# Nanobody replacements at an acyl-CoA thioesterase interface

The target was an acyl-CoA thioesterase from Alphaproteobacteria.

Target sequence: MNGVFRGVAHPWLCDVMGHMTTRHYVAMFDDASYHFLYEVFGWTGREAAAGGLGWADVHHEIDYKAEVAAGDLLAVDAAVERVGTKSLTVRFEMRNLSKATVAAVLTSTAVCFDMSERKAAAIPDDWRKAAEAALKRA

Starting nanobody, numbered sequentially: EVQLVESGGGQVETGGSLRLSCQASGSISSFNQTAWFRQRPGKEREFVATIFRYTGSTTYGSSVKGRFTISRDNAKSTVYLQMNSLKPEDTAVYYCYAQQYFRVSWGQGTQVTVSS

Structure prediction before any mutation:
Amino acid sequence: MNGVFRGVAHPWLCDVMGHMTTRHYVAMFDDASYHFLYEVFGWTGREAAAGGLGWADVHHEIDYKAEVAAGDLLAVDAAVERVGTKSLTVRFEMRNLSKATVAAVLTSTAVCFDMSERKAAAIPDDWRKAAEAALKRA
Amino acid sequence: EVQLVESGGGQVETGGSLRLSCQASGSISSFNQTAWFRQRPGKEREFVATIFRYTGSTTYGSSVKGRFTISRDNAKSTVYLQMNSLKPEDTAVYYCYAQQYFRVSWGQGTQVTVSS
């Protein structure tokens, strides 16, 4: 799924060397994850705040592949890597459009969480079908 | 509740083409994704193709990639599946699917039969 997030490495996101700092890679990935979950599931977080089902992050692994310079244009793509019983593993790829390079890759694991019961829950069958549509294909 | 009605199924020879249509009773632009699934004889229902609302991204099952194309027309509230280079293995009931949050709508299915 291409372009779930787009951003700019504004100078105020950068250090004195003119490179985007790590926390802003993470911030952009976090924004991308909200857009991805909305695109795939129609989930906005409001349902969880009302005591429904939600997604809770349990693991992030980030590979930083290239520096991002002030003024670079960024896009994040996303795909589901694996659908478990209660968990979803998603790969996010941050592309530097200005340089035609991959800036970073996030592998994220989230669990389906029942806010009213305050515990992990099995992914509903309808959400499982929705996730299959976003599966990475070889 | 939005109703989905498939049409365009039928019998075709190997190598032929068909175009499936899925008409929604309401606006399909309210769904975050619309898709096609199929059930081959003796098999479980399997993913065929989807189109996502915001990015317009499409994904395909590995057995149909390069041969099938999903598209949608929001003005007509219709989702299409163009099926080219059909094989006997594509014989199945094809189901339209639409999803927003926990709301899921399925069509009744349309039969596609590919003869050798």

All structures, and all effects of replacements on binding, were computed rather than measured.

## The CDR loops

Trial 1 made Tyr101→Gly in CDR3, where the tyrosine lay against target Gly42, Trp43, Glu47 and Trp127 and its backbone hydrogen-bonded to Phe41 and Trp127. The replacement was predicted to be neutral and was not kept. Glycine only grazed target Phe41 and Gly42, suggesting that this ring was dispensable despite its broad contact.

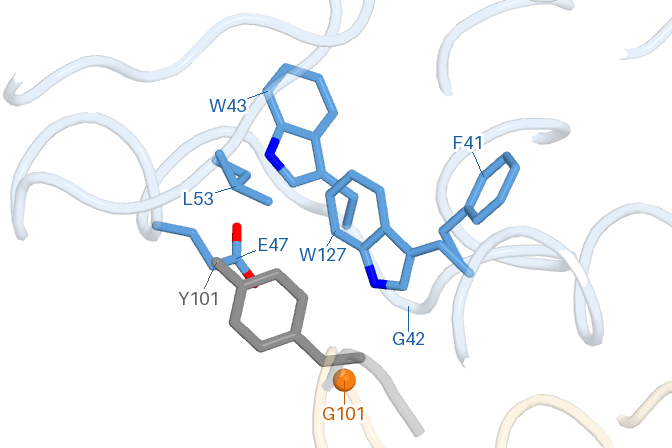
Tyr101→Gly near target Trp43 and Trp127, with the old side chain gray, the new orange and target residues blue. Dashes in these pictures mark polar contacts in a single prediction; only those that persist from model to model count as bonds in the text.

Trial 2 combined Gln33→Leu (CDR1), Tyr54→Asn (CDR2) and Val104→Ile (CDR3). Gln33 had hydrogen-bonded to the backbones of target Val40 and Ala130, Tyr54 to target Tyr38 and Glu39, and Val104 had touched target Asp126. The modelled interface deteriorated, so the parent sequence stayed. No reliable pose emerged. Leucine cannot form glutamine's side-chain hydrogen bonds, a possible cause that was not isolated.

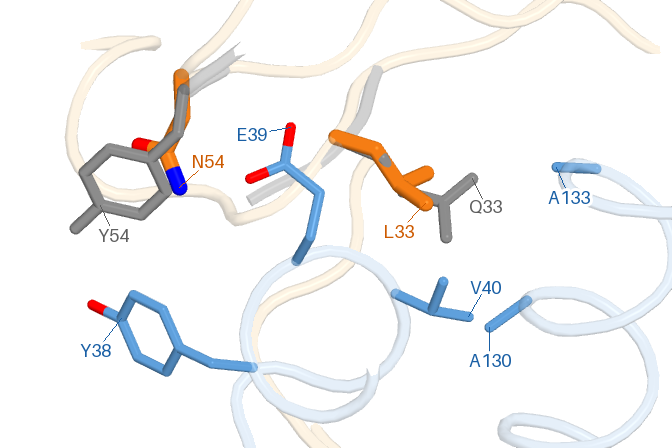
Tyr54→Asn and Gln33→Leu, overlaid on the parent pose near target Tyr38, Val40 and Ala130.

## CDR3 against target Phe41 and the Asp126–Ala130 helix

In trial 3, Gln99→Val changed a residue that rested on target Phe41 and hydrogen-bonded to its backbone. The modelled interaction stayed about as strong, and the parent sequence was retained. Valine still touched Phe41, while binder Tyr97 gained a hydrogen bond to the target Ala130 backbone, perhaps offsetting the lost one.

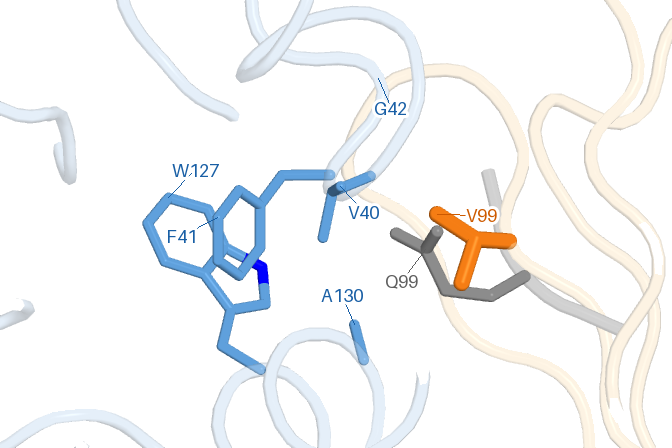
Gln99→Val near target Phe41 and Trp127.

Trial 4 made Tyr97→Phe, at a ring lying against target Lys129. The modelled interface improved, and Phe97 was carried forward. It also reached target Ala130, and binder Trp106 gained a hydrogen bond to target Asp126. Target Tyr38 lost contact with binder Tyr54 but met Asn32. Removing the hydroxyl may have let the ring settle closer to the helix.

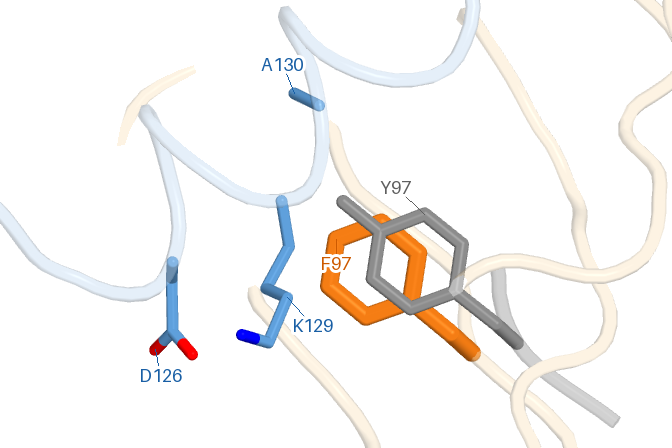
Tyr97→Phe near target Asp126, Lys129 and Ala130.

Trial 5 introduced Val104→Arg where valine touched target Asp126. This was predicted to destabilize the complex severely and was discarded. No dependable pose was found. Although arginine could in principle pair with aspartate, its length or charge may have been hard to accommodate beside the target's aromatic residues.

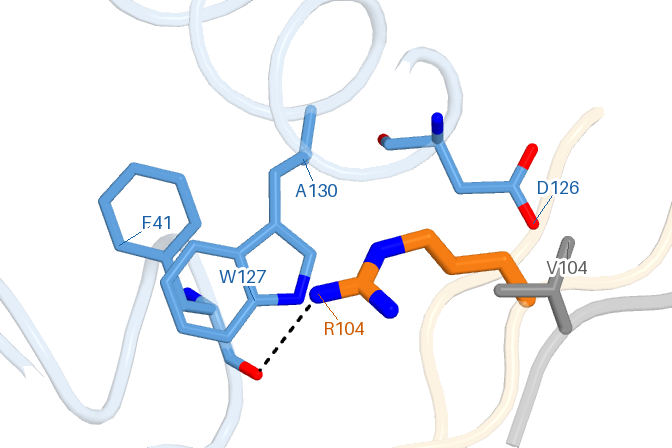
Val104→Arg near target Phe41, Asp126 and Trp127.

## Contacts around target Glu39 and Ala130

Trial 6 tested Asn32→Ile in CDR1. The asparagine had hydrogen-bonded to the target Tyr38 backbone and touched Tyr38 and Gly42. The modelled interaction became much weaker, and Asn32 stayed. The variant could not be placed confidently; a branched, nonpolar side chain probably suited this backbone contact poorly.

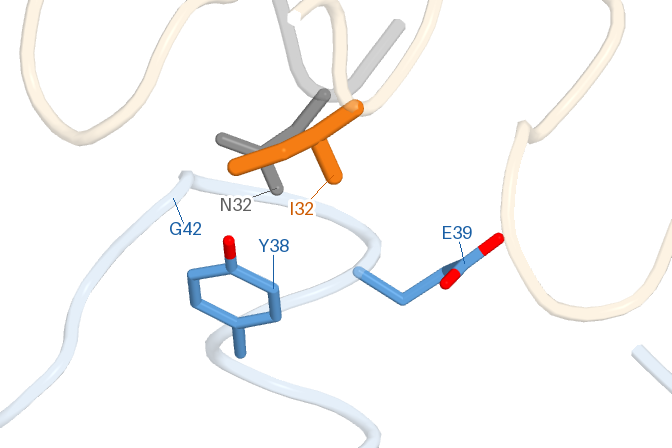
Asn32→Ile near target Tyr38, Glu39 and Gly42.

In trial 7, Phe97→Gln removed the ring covering target Lys129 and Ala130. Predicted to be strongly deleterious, it was rejected. The pose was uncertain, but a flexible amide presumably could not replace a flat surface against alanine and lysine's hydrocarbon stem.

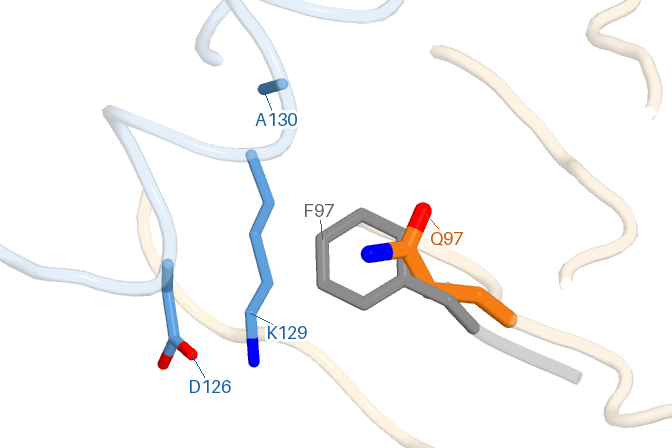
Phe97→Gln near target Lys129 and Ala130.

Trial 8 made Phe52→Leu in CDR2, where the ring spanned target Met1, Glu39, Val40 and Ala133. The modelled interface deteriorated sharply, and Phe52 remained. No trustworthy pose resulted. This parent sequence may have depended on the ring's reach across two helices.

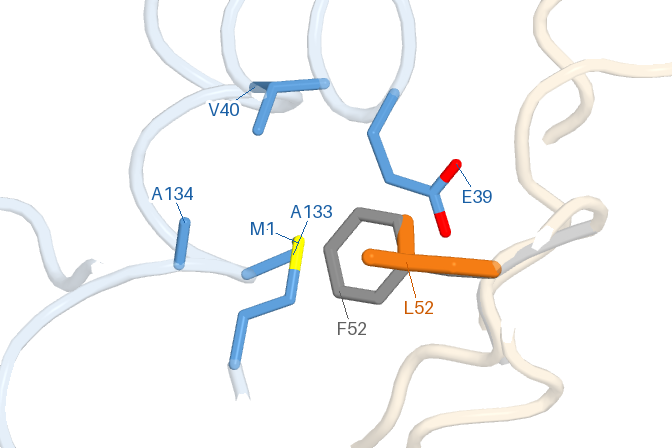
Phe52→Leu, overlaid on the parent pose near target Met1, Val40 and Ala133.

## The target's Phe41–Trp127 patch and neighbouring helices

Trial 9 repeated Gln99→Val, now alongside Phe97, with the glutamine still touching target Phe41 and bonding to its backbone. The replacement was predicted to stabilize the complex and was adopted. Valine stayed against Phe41, whose backbone hydrogen bond with binder Tyr101 passed to Phe102. Binder Asn32 also reached target Glu39, and binder Phe52 met target Ala134. Since valine had been neutral alongside Tyr97, its benefit apparently depended on Phe97, perhaps through a shift of CDR3.

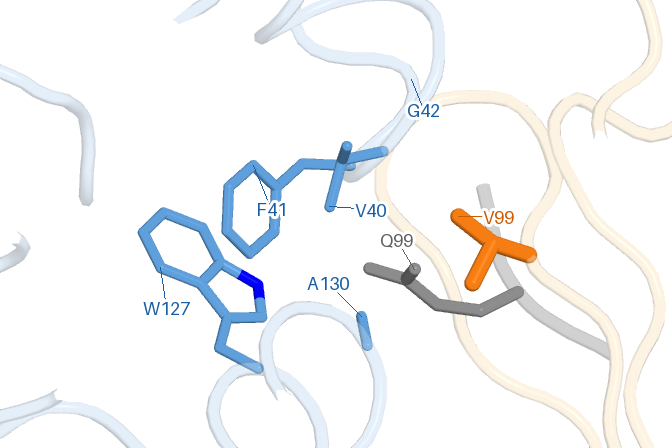
Gln99→Val near target Phe41, Trp127 and Ala130.

Trial 10 revisited Phe52→Leu, with the ring now contacting target Met1, Glu39, Val40, Ala133 and Ala134. The predicted effect was neutral, leaving the parent sequence unchanged. Leucine kept only Met1 and Glu39, while binder Val104 reached target Trp127. A better-seated CDR3 containing Val99 may have made the smaller side chain tolerable.

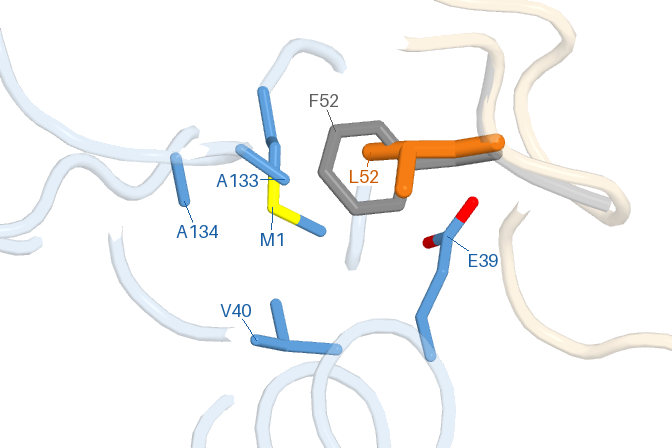
Phe52→Leu near target Met1, Glu39 and Ala134.

Trial 11 made Phe102→Asp in CDR3. The phenylalanine had touched target Phe41, Trp43, Ala49, Leu53 and Trp127, besides sharing a backbone hydrogen bond with Phe41. The modelled interaction got stronger, and Asp102 entered the parent sequence. Aspartate gave up those contacts and lay against the like-charged target Glu47, while binder Asn32 lost target Gly42. The contacts did not explain the gain.

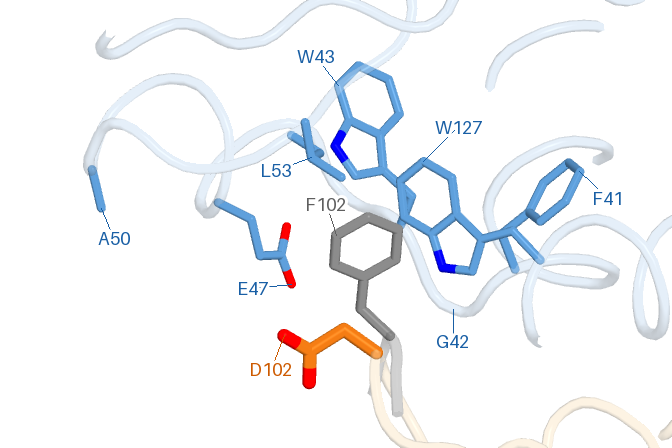
Phe102→Asp near target Trp43, Glu47 and Trp127.

Trial 12 combined Gln33→Ile with Thr50→Met and Arg53→Leu in CDR2. Gln33 had bonded to the target Val40 and Ala130 backbones, Thr50 had rested on target Ala133, and Arg53 had only brushed target Tyr38 and Glu39. The set was predicted to be highly deleterious and was dropped. With no credible pose, lost hydrogen bonds at position 33 or crowding by methionine remained conjectures.

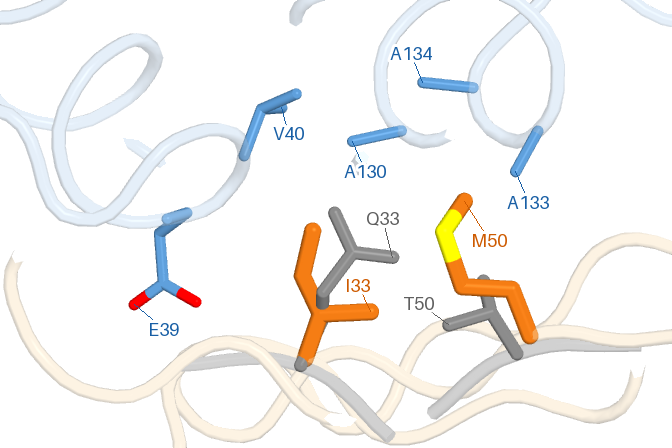
Gln33→Ile and Thr50→Met near target Val40, Ala130 and Ala133.

Trial 13 tested Val104→Ile alone, at the contact with target Asp126. The modelled interface neither improved nor deteriorated appreciably, so valine stayed. Isoleucine preserved that contact, while binder Asn32 and Tyr54 met target Tyr38, and binder Tyr101 met target Thr44. The site seemed to accept a modest nonpolar enlargement, pointing to the other replacements as likelier causes in trial 2.

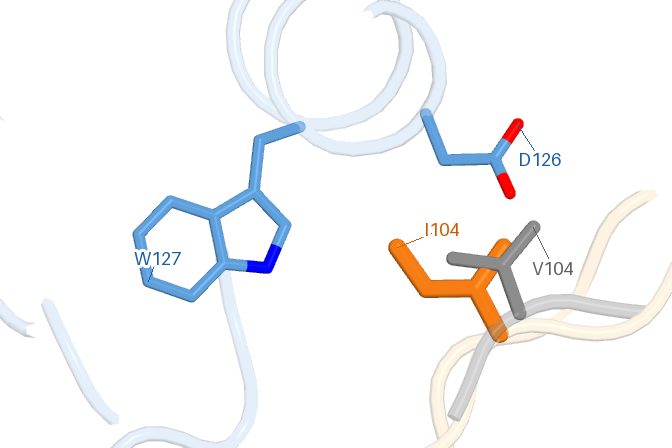
Val104→Ile near target Asp126 and Trp127.

Trial 14 joined Arg53→Gln, Tyr101→Gly and Asp102→Phe. Arg53 had skimmed target Tyr38 and Glu39, Tyr101 had only light contact with target Tyr38, Phe41 and Gly42, and Asp102 had adjoined target Glu47. Together they were predicted to be beneficial, and all were kept. Gln53 and Gly101 made little contact, whereas Phe102 nestled among target Phe41, Gly42, Trp43, Glu47, Leu53 and Trp127. Its backbone hydrogen-bonded to Gly42, which binder Asn32 also touched again. Glycine may have freed the loop to seat the ring, although no replacement could be credited individually.

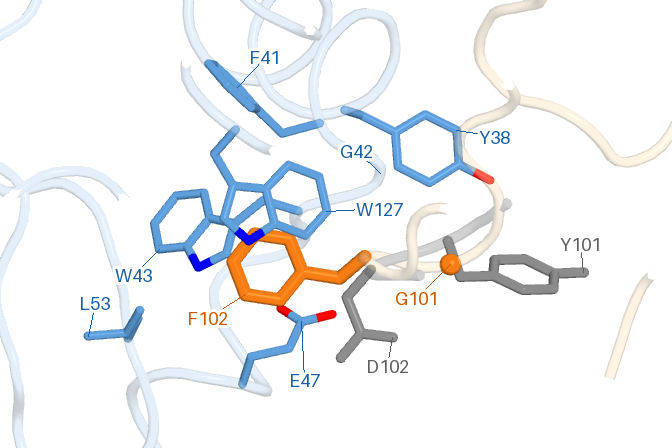
Asp102→Phe and Tyr101→Gly near target Gly42, Trp43 and Trp127.

## Aromatic positions of CDR2 and CDR3

In trial 15, Phe52→Gly removed the side chain touching target Met1, Glu39, Val40, Ala133 and Ala134. The modelled interaction weakened greatly, and the variant was set aside. Its placement was unreliable. Even though leucine had once been tolerated, some nonpolar bulk appeared necessary here.

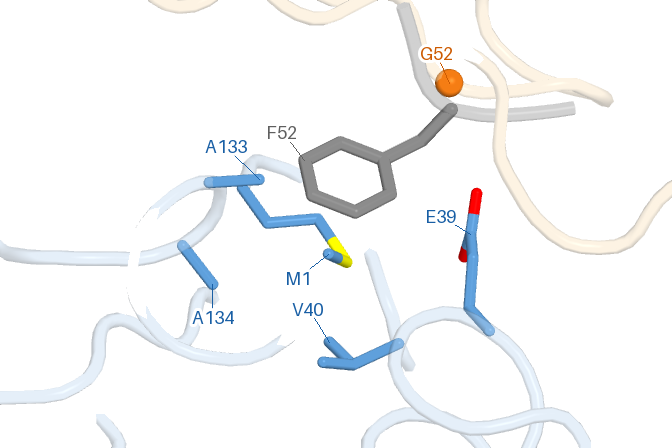
Phe52→Gly, overlaid on the parent pose near target Met1, Glu39 and Ala133.

Trial 16 made Phe97→Thr at the contact with target Lys129 and Ala130. A large destabilization of the complex was predicted, so Phe97 was retained. No convincing pose emerged. Threonine, like glutamine, probably lacked the broad surface that phenylalanine and tyrosine offered the helix.

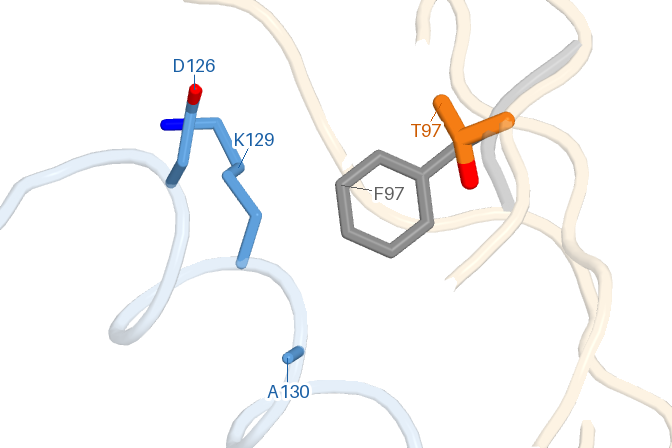
Phe97→Thr, overlaid on the parent pose near target Lys129 and Ala130.

Trial 17 combined Gln33→Thr, Tyr54→Gly and Phe102→Tyr. Gln33 had bridged the target Val40 and Ala130 backbones, Tyr54 had touched and bonded to target Glu39, and Phe102 had occupied the target's Phe41–Trp127 patch. The modelled interface deteriorated severely, and the parent sequence stood. Thr33 bonded to the Glu39 backbone instead, and Gly54 kept only its backbone bond. Tyr102 bonded to the target Leu53 backbone but lost Phe41 and Gly42. Binder Phe52 lost target Val40 and Ala133, although binder Thr50 gained a hydrogen bond to the latter. Losing the links between the two helices may have mattered, but the replacements were not separated.

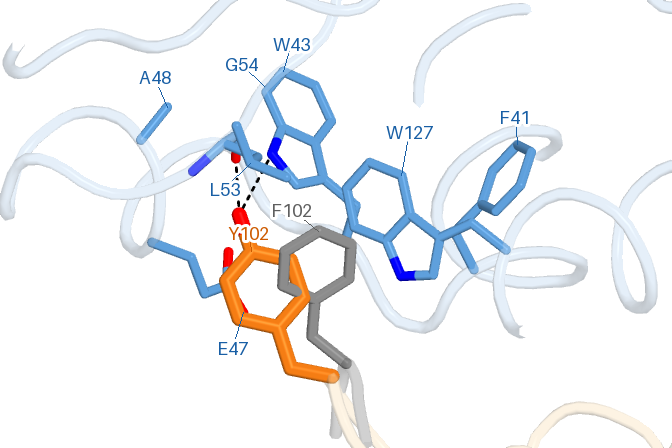
Phe102→Tyr near target Trp43, Leu53 and Trp127.

## The whole interface

The best design came from trial 14 and differed from the start by Arg53→Gln, Tyr97→Phe, Gln99→Val and Tyr101→Gly. Its modelled interaction was much stronger than the starting nanobody's, and its interface was predicted with moderate confidence.

Final sequence: EVQLVESGGGQVETGGSLRLSCQASGSISSFNQTAWFRQRPGKEREFVATIFQYTGSTTYGSSVKGRFTISRDNAKSTVYLQMNSLKPEDTAVYYCFAVQGFRVSWGQGTQVTVSS

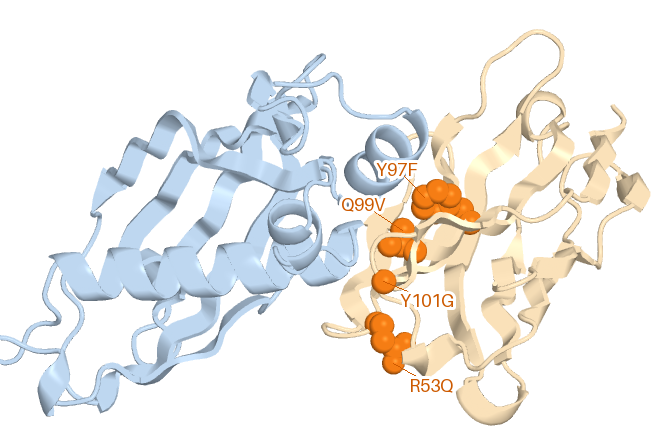
The final complex, with the target pale blue, the binder pale orange and side chains differing from the start as orange spheres.

The predictions favored nonpolar packing framed by hydrogen bonds to the target backbone. On the binder, this meant phenylalanine at 97 against target Lys129 and Ala130, paired with valine at 99 against target Phe41. It also meant a bulky hydrophobic residue at 52, most dependably phenylalanine, and a compact aliphatic one at 104. Phe102 filled the target's aromatic patch when next to Gly101, although aspartate was preferred in an earlier background. Binder Asn32 and Gln33 supplied backbone-directed hydrogen bonds, with Gln33 tested only in combinations.

The predictions disfavored isoleucine at 32, glycine at 52, nonaromatic polar residues at 97 and arginine at 104. Preferences at 52, 99 and possibly 102 depended on the rest of the binder, so these positions merit retesting whenever the parent sequence changes.